A tyrosine on one of the target's helices is the landmark of this site, offering both a ring to lean on and a hydroxyl to hydrogen-bond with. The target is the UPF0122 protein GX044_04745 from Bacillota, possibly just one domain of it, and the binder is a 94-residue helical minibinder. All structures and binding changes here are computer predictions, and none has been observed experimentally.

Target: MLDQLNRVNLLYDIYGPLLTGRQQEVLRLYFSDNLSLGEIAAEYGISRQAVHDLIRRAVAAMEALESKLGLYSRFQYQQERLMEADQILSRPVLQEEDLARLRQLVRELRLKNEQ

Starting binder: SSVIRGLRMAQIMILSPDISPSAKEAILRVMDVLASGRPSEEAREEARRIIESGDLSEEQRERLRAMAELRSEAVERGELEAIKESRRKIYDDL

Here is the predicted structure of the unmutated complex.
Amino acid sequence: MLDQLNRVNLLYDIYGPLLTGRQQEVLRLYFSDNLSLGEIAAEYGISRQAVHDLIRRAVAAMEALESKLGLYSRFQYQQERLMEADQILSRPVLQEEDLARLRQLVRELRLKNEQ
Amino acid sequence: SSVIRGLRMAQIMILSPDISPSAKEAILRVMDVLASGRPSEEAREEARRIIESGDLSEEQRERLRAMAELRSEAVERGELEAIKESRRKIYDDL
Repeated sequence: MLDQLNRVNLLYDIYGPLLTGRQQEVLRLYFSDNLSLGEIAAEYGISRQAVHDLIRRAVAAMEALESKLGLYSRFQYQQERLMEADQILSRPVLQEEDLARLRQLVRELRLKNEQ
Repeated sequence: SSVIRGLRMAQIMILSPDISPSAKEAILRVMDVLASGRPSEEAREEARRIIESGDLSEEQRERLRAMAELRSEAVERGELEAIKESRRKIYDDL
């Protein structure tokens, strides 16, 4: 759920170093600094459409890397298991079924990491 | 914020040259609901109705659902005015 809204930021953290400097900067200005397309266009001396195309291509480049490498998908798989483990560990008393579930979560994380 | 980043990505989608007019309309209507002053449960339910009935790809639906589910928490954190401002900037770029 939360990963859908944070997807671009996480892709940028993972794959940003593989983008051109211009692509990195435009993504930062747009998604982090919240500049409008018009504001970025004025800064770069290009059209709004050119800014939109630059952003779209940069996002598409990161998505293409993810389709090949799957690093974001692996991160999300791990975060989901860690969040569930954290919820279980926050209980005031752990039952035997809680311990069994924790053991399974650790096993799942280990098996994914060995792939 | 996560909802505001979602709105930014939705702007990229609606400005894509291959978006259908019906998908663009559905996305814009969801943005309007999320930026409204409606009570959170009402806004979430109205956004869901638009998302599920709209002519949208599953990827588009998943992004819009995520924004709708997290709006109430974002509003409780005081983000409604920032959401409205982000929506205004998006419309100004259209």

That tyrosine is Tyr30, and Arg8, Gln11 and Ile12 of binder helix 1 all touch it. Binder helix 4 lies against the target's N-terminus, while helix 5 reaches target Asn34, Leu37 and Arg48. Each mutant is built on the incumbent, the best design so far, and compared with it.

## Mutant 1: R8N

R8N is up, and the predicted verdict is a loss. Arg8, in helix 1, hydrogen-bonds to the backbone of target Tyr30 and Leu35 and lies against Tyr30, Phe31 and Asn34. Asparagine still touches both rings and bonds to Asn34, but gives up the backbone bonds, probably because it is too short. The starting design stays.

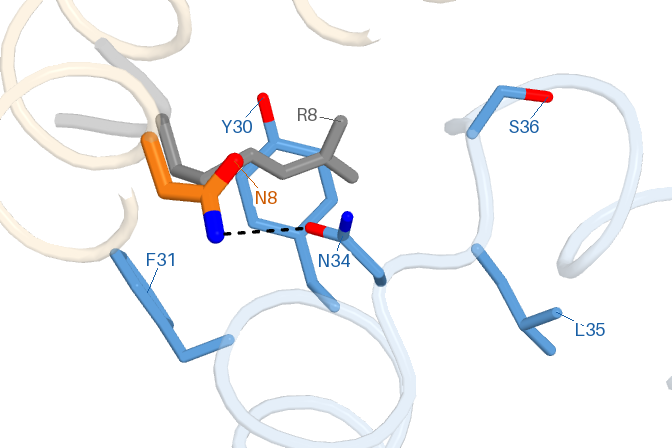
R8N beside target Tyr30, Phe31, Asn34 and Leu35, with the old side chain gray, the new one orange and target residues blue. The close-ups each come from a single predicted structure, whose polar contacts are dashed; only those that persist from model to model count as bonds in the text.

## Mutant 2: I12V

Under I12V, predicted binding is far worse. Ile12, in helix 1, nestles against target Tyr30, Ile55 and Arg56. With valine, no reliable complex emerges, so there are no new contacts to inspect. Removing a carbon may leave this largely hydrophobic spot underfilled.

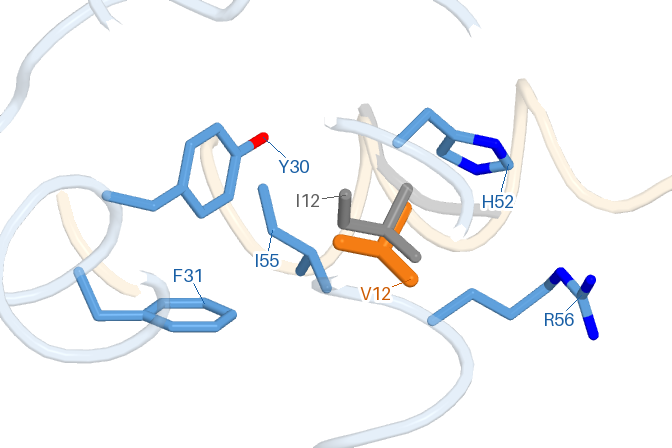
I12V with target Tyr30, His52, Ile55 and Arg56.

## Mutant 3: R63L

Taken on its own, R63L appears to favor binding in the model. Arg63, in helix 4, only grazes target Gln4 and Leu5, whereas leucine rests against Gln4. Binder Met9 also trades target Phe31 for Leu5 and Val8. A nonpolar side chain plausibly suits this greasy neighborhood better than a charge. R63L joins the incumbent.

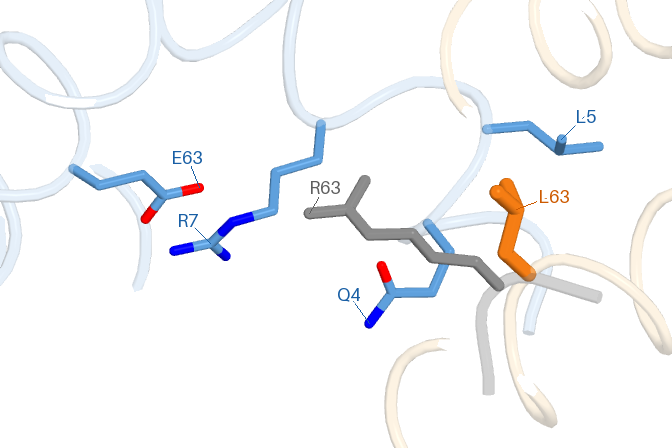
R63L near target Gln4, Leu5 and Arg7.

## Mutant 4: Q11R and D92G

The Q11R/D92G mutant, set against the incumbent, is predicted to be a far weaker binder. Gln11, in helix 1, hydrogen-bonds to target Tyr30 and touches Leu37, while Asp92, in helix 5, just brushes target Arg48. The mutant has no dependable pose. Arginine could crowd the site, or glycine could loosen its helix, but the two effects cannot be separated.

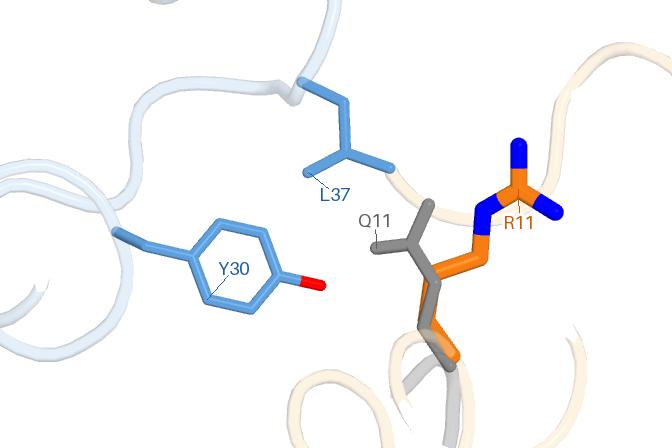
Q11R with target Tyr30 and Leu37.

## Mutant 5: M9Q

The binder receives M9Q, and the computed outcome is a steep decline. Met9, in helix 1, sits against target Gln4, Leu5 and Val8. Glutamine retains the latter two and even bonds to the target backbone at Gln4, Arg7 and Val8, while binder Arg8 loses its bond to the backbone of target Tyr30. The new bonds likely fail to repay the cost of burying an amide among hydrocarbons.

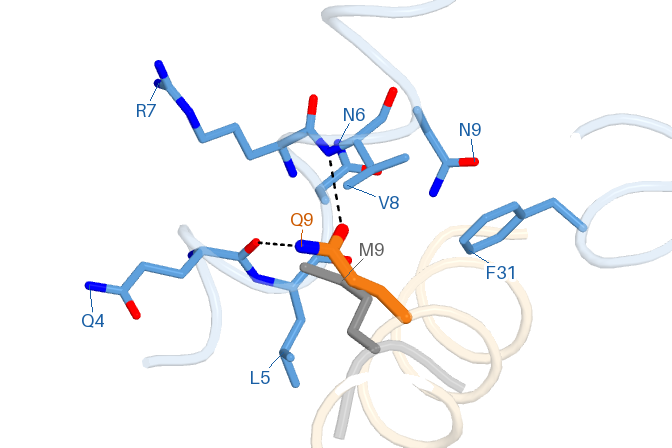
M9Q among target Gln4, Leu5, Arg7, Val8 and Phe31.

## Mutant 6: A66L and D92E

A66L is paired with D92E, and the modelled verdict is a loss. In helix 4, Leu66 touches target Leu5 just as alanine does. Glu92, like aspartate, hardly reaches target Arg48. Neither larger side chain finds a new partner, and the contacts do not explain the drop.

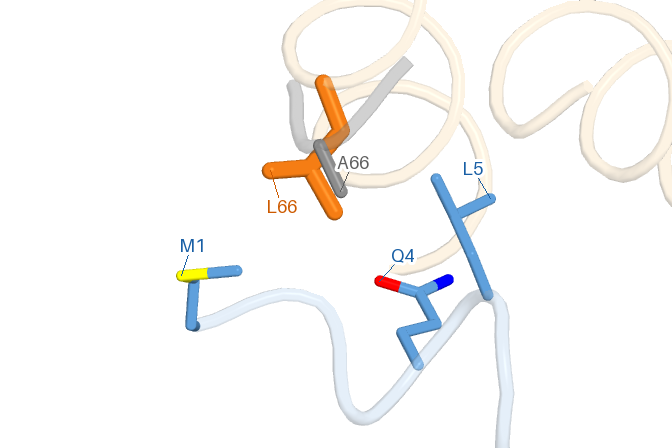
A66L beside target Met1, Gln4 and Leu5.

## Mutant 7: S16L and R65Y

Under S16L and R65Y, expected binding is worse. Ser16, in the loop after helix 1, skims target His52, and leucine leans on Arg56 instead. Binder position 65, in helix 4, has no lasting target contact with either side chain. The cost could lie within the binder, but neither substitution can be singled out.

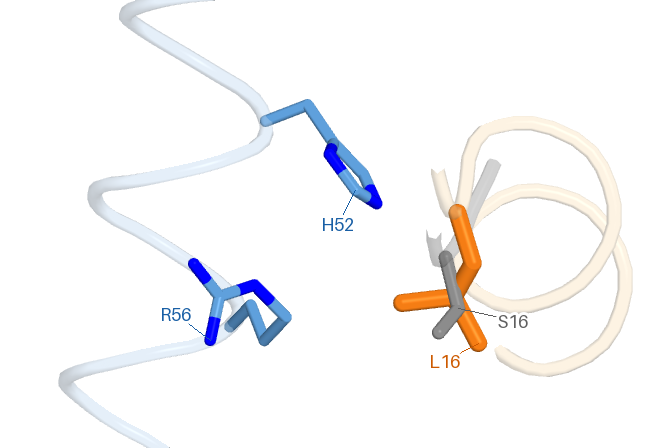
S16L with target His52 and Arg56.

## Mutant 8: E69A

By itself, E69A appears binding-neutral in the prediction. Glu69, in helix 4, has no stable partner on the target, and alanine picks up a contact with target Met1. This edge position seems to have little need for the charge. The incumbent keeps glutamate.

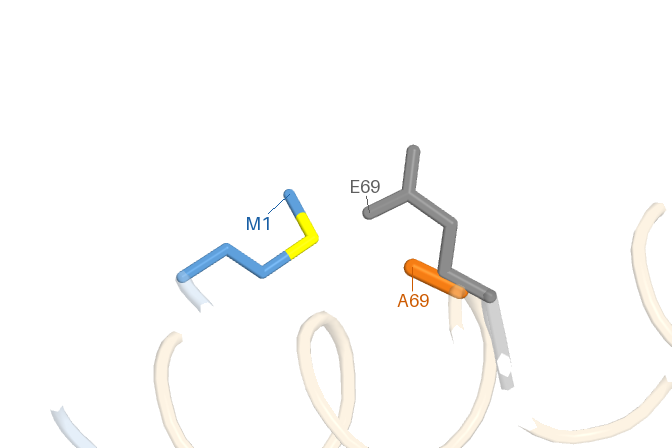
E69A next to target Met1.

## Mutant 9: R5Q and A66V

Compared with the incumbent, the R5Q/A66V mutant is a weaker binder in the model. Arg5, in helix 1, hydrogen-bonds to target Asn6 and the Leu5 backbone and lies along Asn9. Glutamine exchanges all of that for a bond to the backbone of target Phe31. Val66 keeps alanine's contact with target Leu5. Losing the arginine's network is a plausible cause, though valine, a poor helix former, could also be responsible.

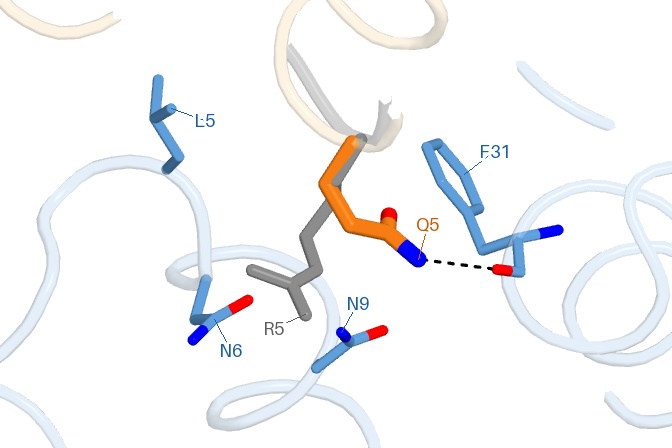
R5Q with target Leu5, Asn6, Asn9 and Phe31.

## Mutant 10: R8Y

R8Y goes into the binder, and predicted binding is essentially unchanged. Tyrosine covers target Tyr30, Phe31 and Asn34 as arginine does, and bonds to the backbone of Asn34 in place of those of Tyr30 and Leu35. This suggests that reach and a hydrogen-bonding tip matter more than positive charge. Arg8 stays for this round.

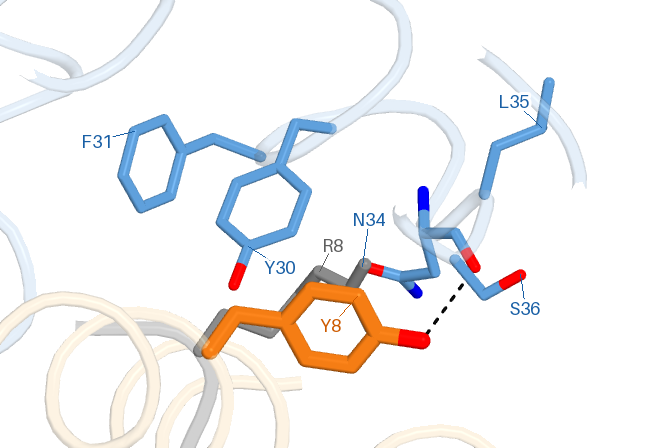
R8Y against target Tyr30, Phe31, Asn34 and Leu35.

## Mutant 11: A66M

For A66M, the computed verdict is a loss. Methionine keeps the contact with target Leu5 and adds Gln4, to no benefit. This isolates position 66 and agrees with the leucine and valine double mutants. My inference is that helix 4 sits close enough to the target to prefer a small residue here.

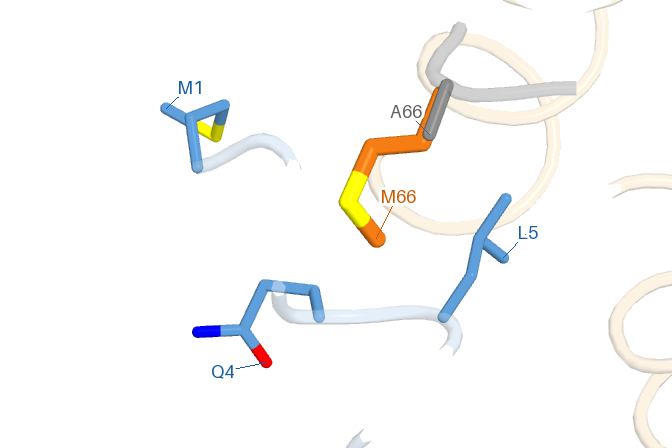
A66M near target Met1, Gln4 and Leu5.

## Mutant 12: I12F

Under I12F, modelled binding is far better. Where the incumbent's isoleucine touches target Tyr30 and Ile55, phenylalanine also engages His52 and Arg56. The ring probably fills a space that isoleucine only partly occupies and valine fills even less.

The pose shifts too. Binder Arg5 gains a contact with target Tyr12 and a salt bridge to Asp13, while binder Gln11 lets go of target Tyr30 and Leu37. Some of the gain may come from this repositioning. I12F is carried forward.

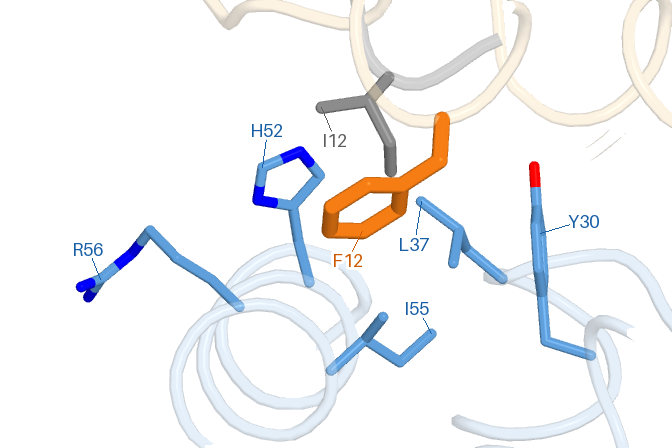
I12F with target Tyr30, His52, Ile55 and Arg56, the old binder overlaid on the new pose.

## Mutant 13: L15Q

On its own, L15Q is predicted to disfavor binding. Leu15, in the loop after helix 1, rests on target Leu37, and its backbone bonds to His52. Glutamine keeps that bond but leaves Leu37 for His52. The pose moves, and binder Arg5 loses its contact with target Tyr12 and a bond to Asn9. The leucine pairing may help hold the binder in register.

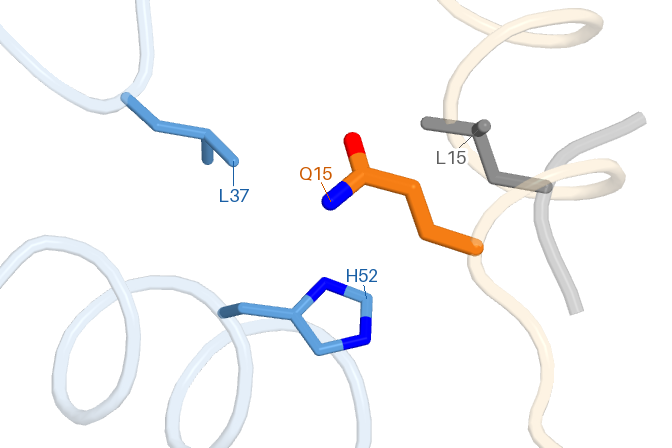
L15Q with target Leu37 and His52, the old binder overlaid on the new pose.

## Mutant 14: G6Q and R8Q

Against the incumbent, the G6Q/R8Q mutant is expected to be a stronger binder. In helix 1, Gly6 hardly meets the target, whereas glutamine lies across target Leu5, Asn6 and Asn9. Gln8 gives up arginine's backbone bonds but keeps the contact with target Phe31 and the bond to Asn34. Binder Glu85 and Arg88 now reach Asn34 as well.

Replacing glycine may fill a gap and steady the helix, though the credit belongs to the pair. Both substitutions enter the incumbent.

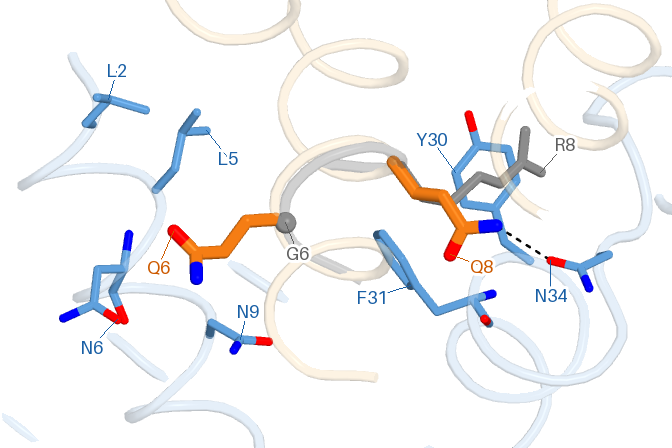
G6Q and R8Q with target Leu5, Asn6, Asn9, Tyr30, Phe31 and Asn34.

## Mutant 15: A10P

A10P is introduced, and the predicted outcome is a sharp decline. Both alanine and proline touch target Leu5, but binder Ser2 and Arg5 lose bonds to target Asn9, and Arg5 leaves Tyr12. Proline lacks the backbone NH that a helix relies on, so it probably distorts helix 1.

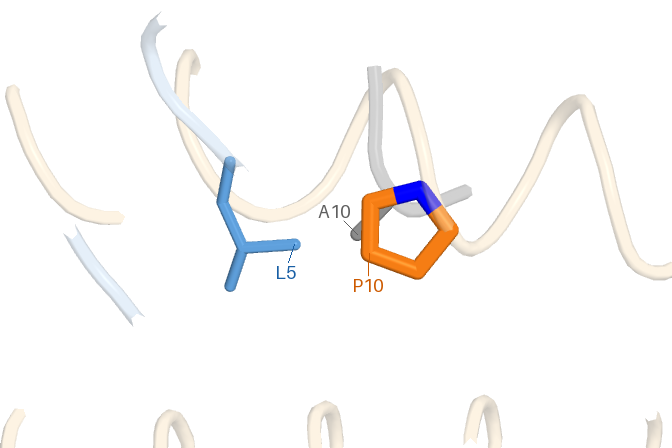
A10P beside target Leu5.

## Mutant 16: Q6R

With Q6R, the modelled verdict is neutral. Arginine covers target Leu5, Asn6 and Asn9 just as glutamine does, and adds a hydrogen bond to Asn6 without clear benefit. The aliphatic stem they share may be what counts. Gln6 stays.

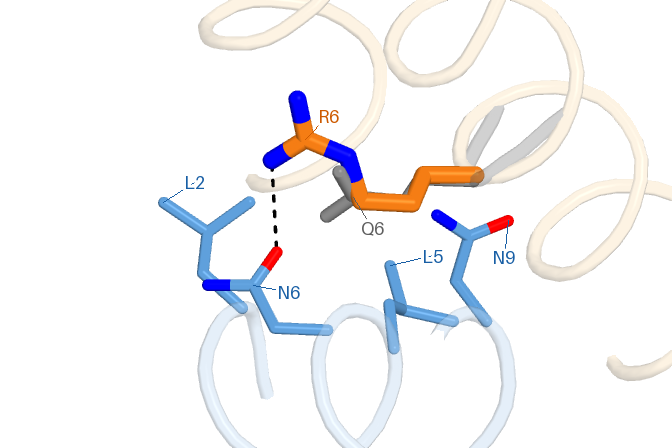
Q6R with target Leu2, Leu5, Asn6 and Asn9.

## Mutant 17: R5W and L63D

Under R5W and L63D, computed binding is far worse. In the incumbent, Arg5 bonds to target Asn9, pairs with Asp13 and lies against Tyr12 and Phe31, while Leu63 now touches target Met1. The model cannot place the mutant with confidence. Tryptophan cannot form the salt bridge, and aspartate puts a charge beside a methionine, so either could be at fault.

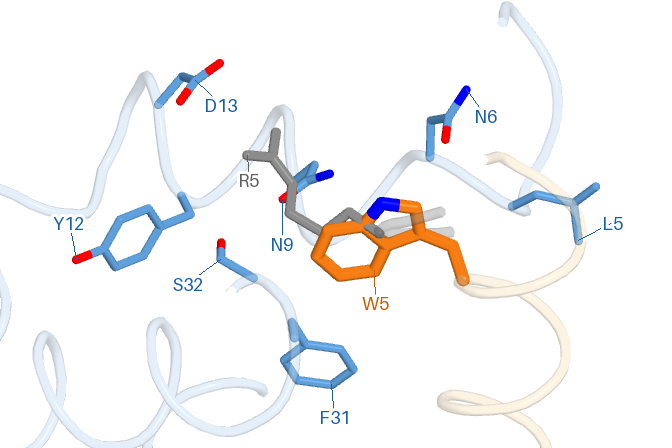
R5W with target Asn9, Tyr12, Asp13 and Phe31.

## Mutant 18: Q8L and A10L

Taken together, Q8L and A10L are predicted to disfavor binding strongly. Gln8 touches target Phe31 and bonds to Asn34, and Ala10 sits against target Leu5. No trustworthy pose results. Leucine cannot supply the side-chain bond at position 8 and may be too bulky at position 10, but their shares are unknown.

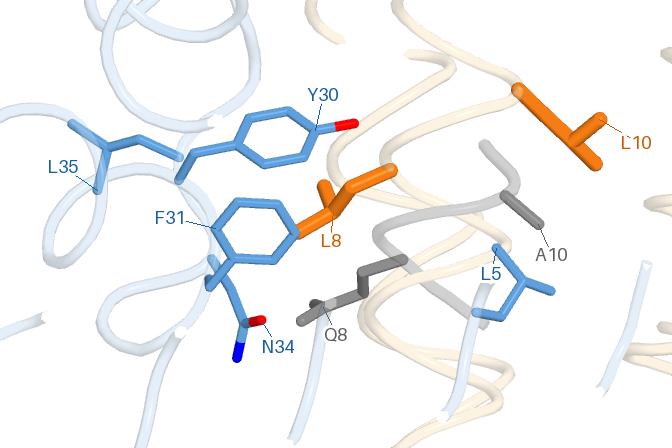
Q8L and A10L with target Leu5, Phe31 and Asn34, the mutant overlaid on the earlier design's pose.

## What this target wants

The overall best is mutant 14, which carries G6Q, R8Q, I12F and R63L. It has a confidently modelled interface and is predicted to bind far better than the start.

Final binder: SSVIRQLQMAQFMILSPDISPSAKEAILRVMDVLASGRPSEEAREEARRIIESGDLSEEQRELLRAMAELRSEAVERGELEAIKESRRKIYDDL

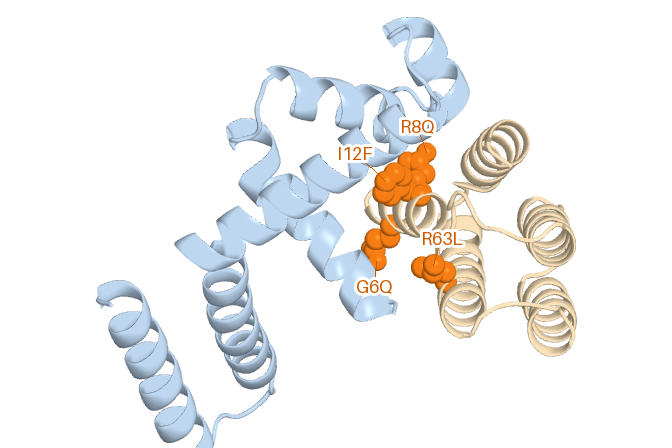
The final complex, with the target pale blue, the binder pale orange and side chains that differ from the start as orange spheres.

The predictions favor an interface carried by binder helix 1, with an aromatic ring at position 12 among target Tyr30, His52, Ile55 and Arg56. They also favor nonpolar side chains at three binder positions: Met9 against target Leu5, Val8 and Phe31, Leu15 against Leu37, and Leu63 near the target's N-terminus.

Around these, the models suit longer polar residues. Binder Arg5 reaches target Asn9 and Asp13, though it was only replaced in double mutants. Glutamine and arginine do equally well at position 6. Position 8 accepts arginine, tyrosine or, alongside Gln6, glutamine. Helix 5 adds salt bridges from binder Arg88 to target Glu39 and from binder Asp93 to target Arg48, neither tested directly.

The predictions argue against shrinking binder position 12, putting glutamine at 9 or 15, shortening 8 to asparagine, enlarging Ala66 or placing proline at 10. Extra hydrogen bonds or contacts alone are a poor guide, and the modelled preference is for side chains that match the size and polarity of the surface they face.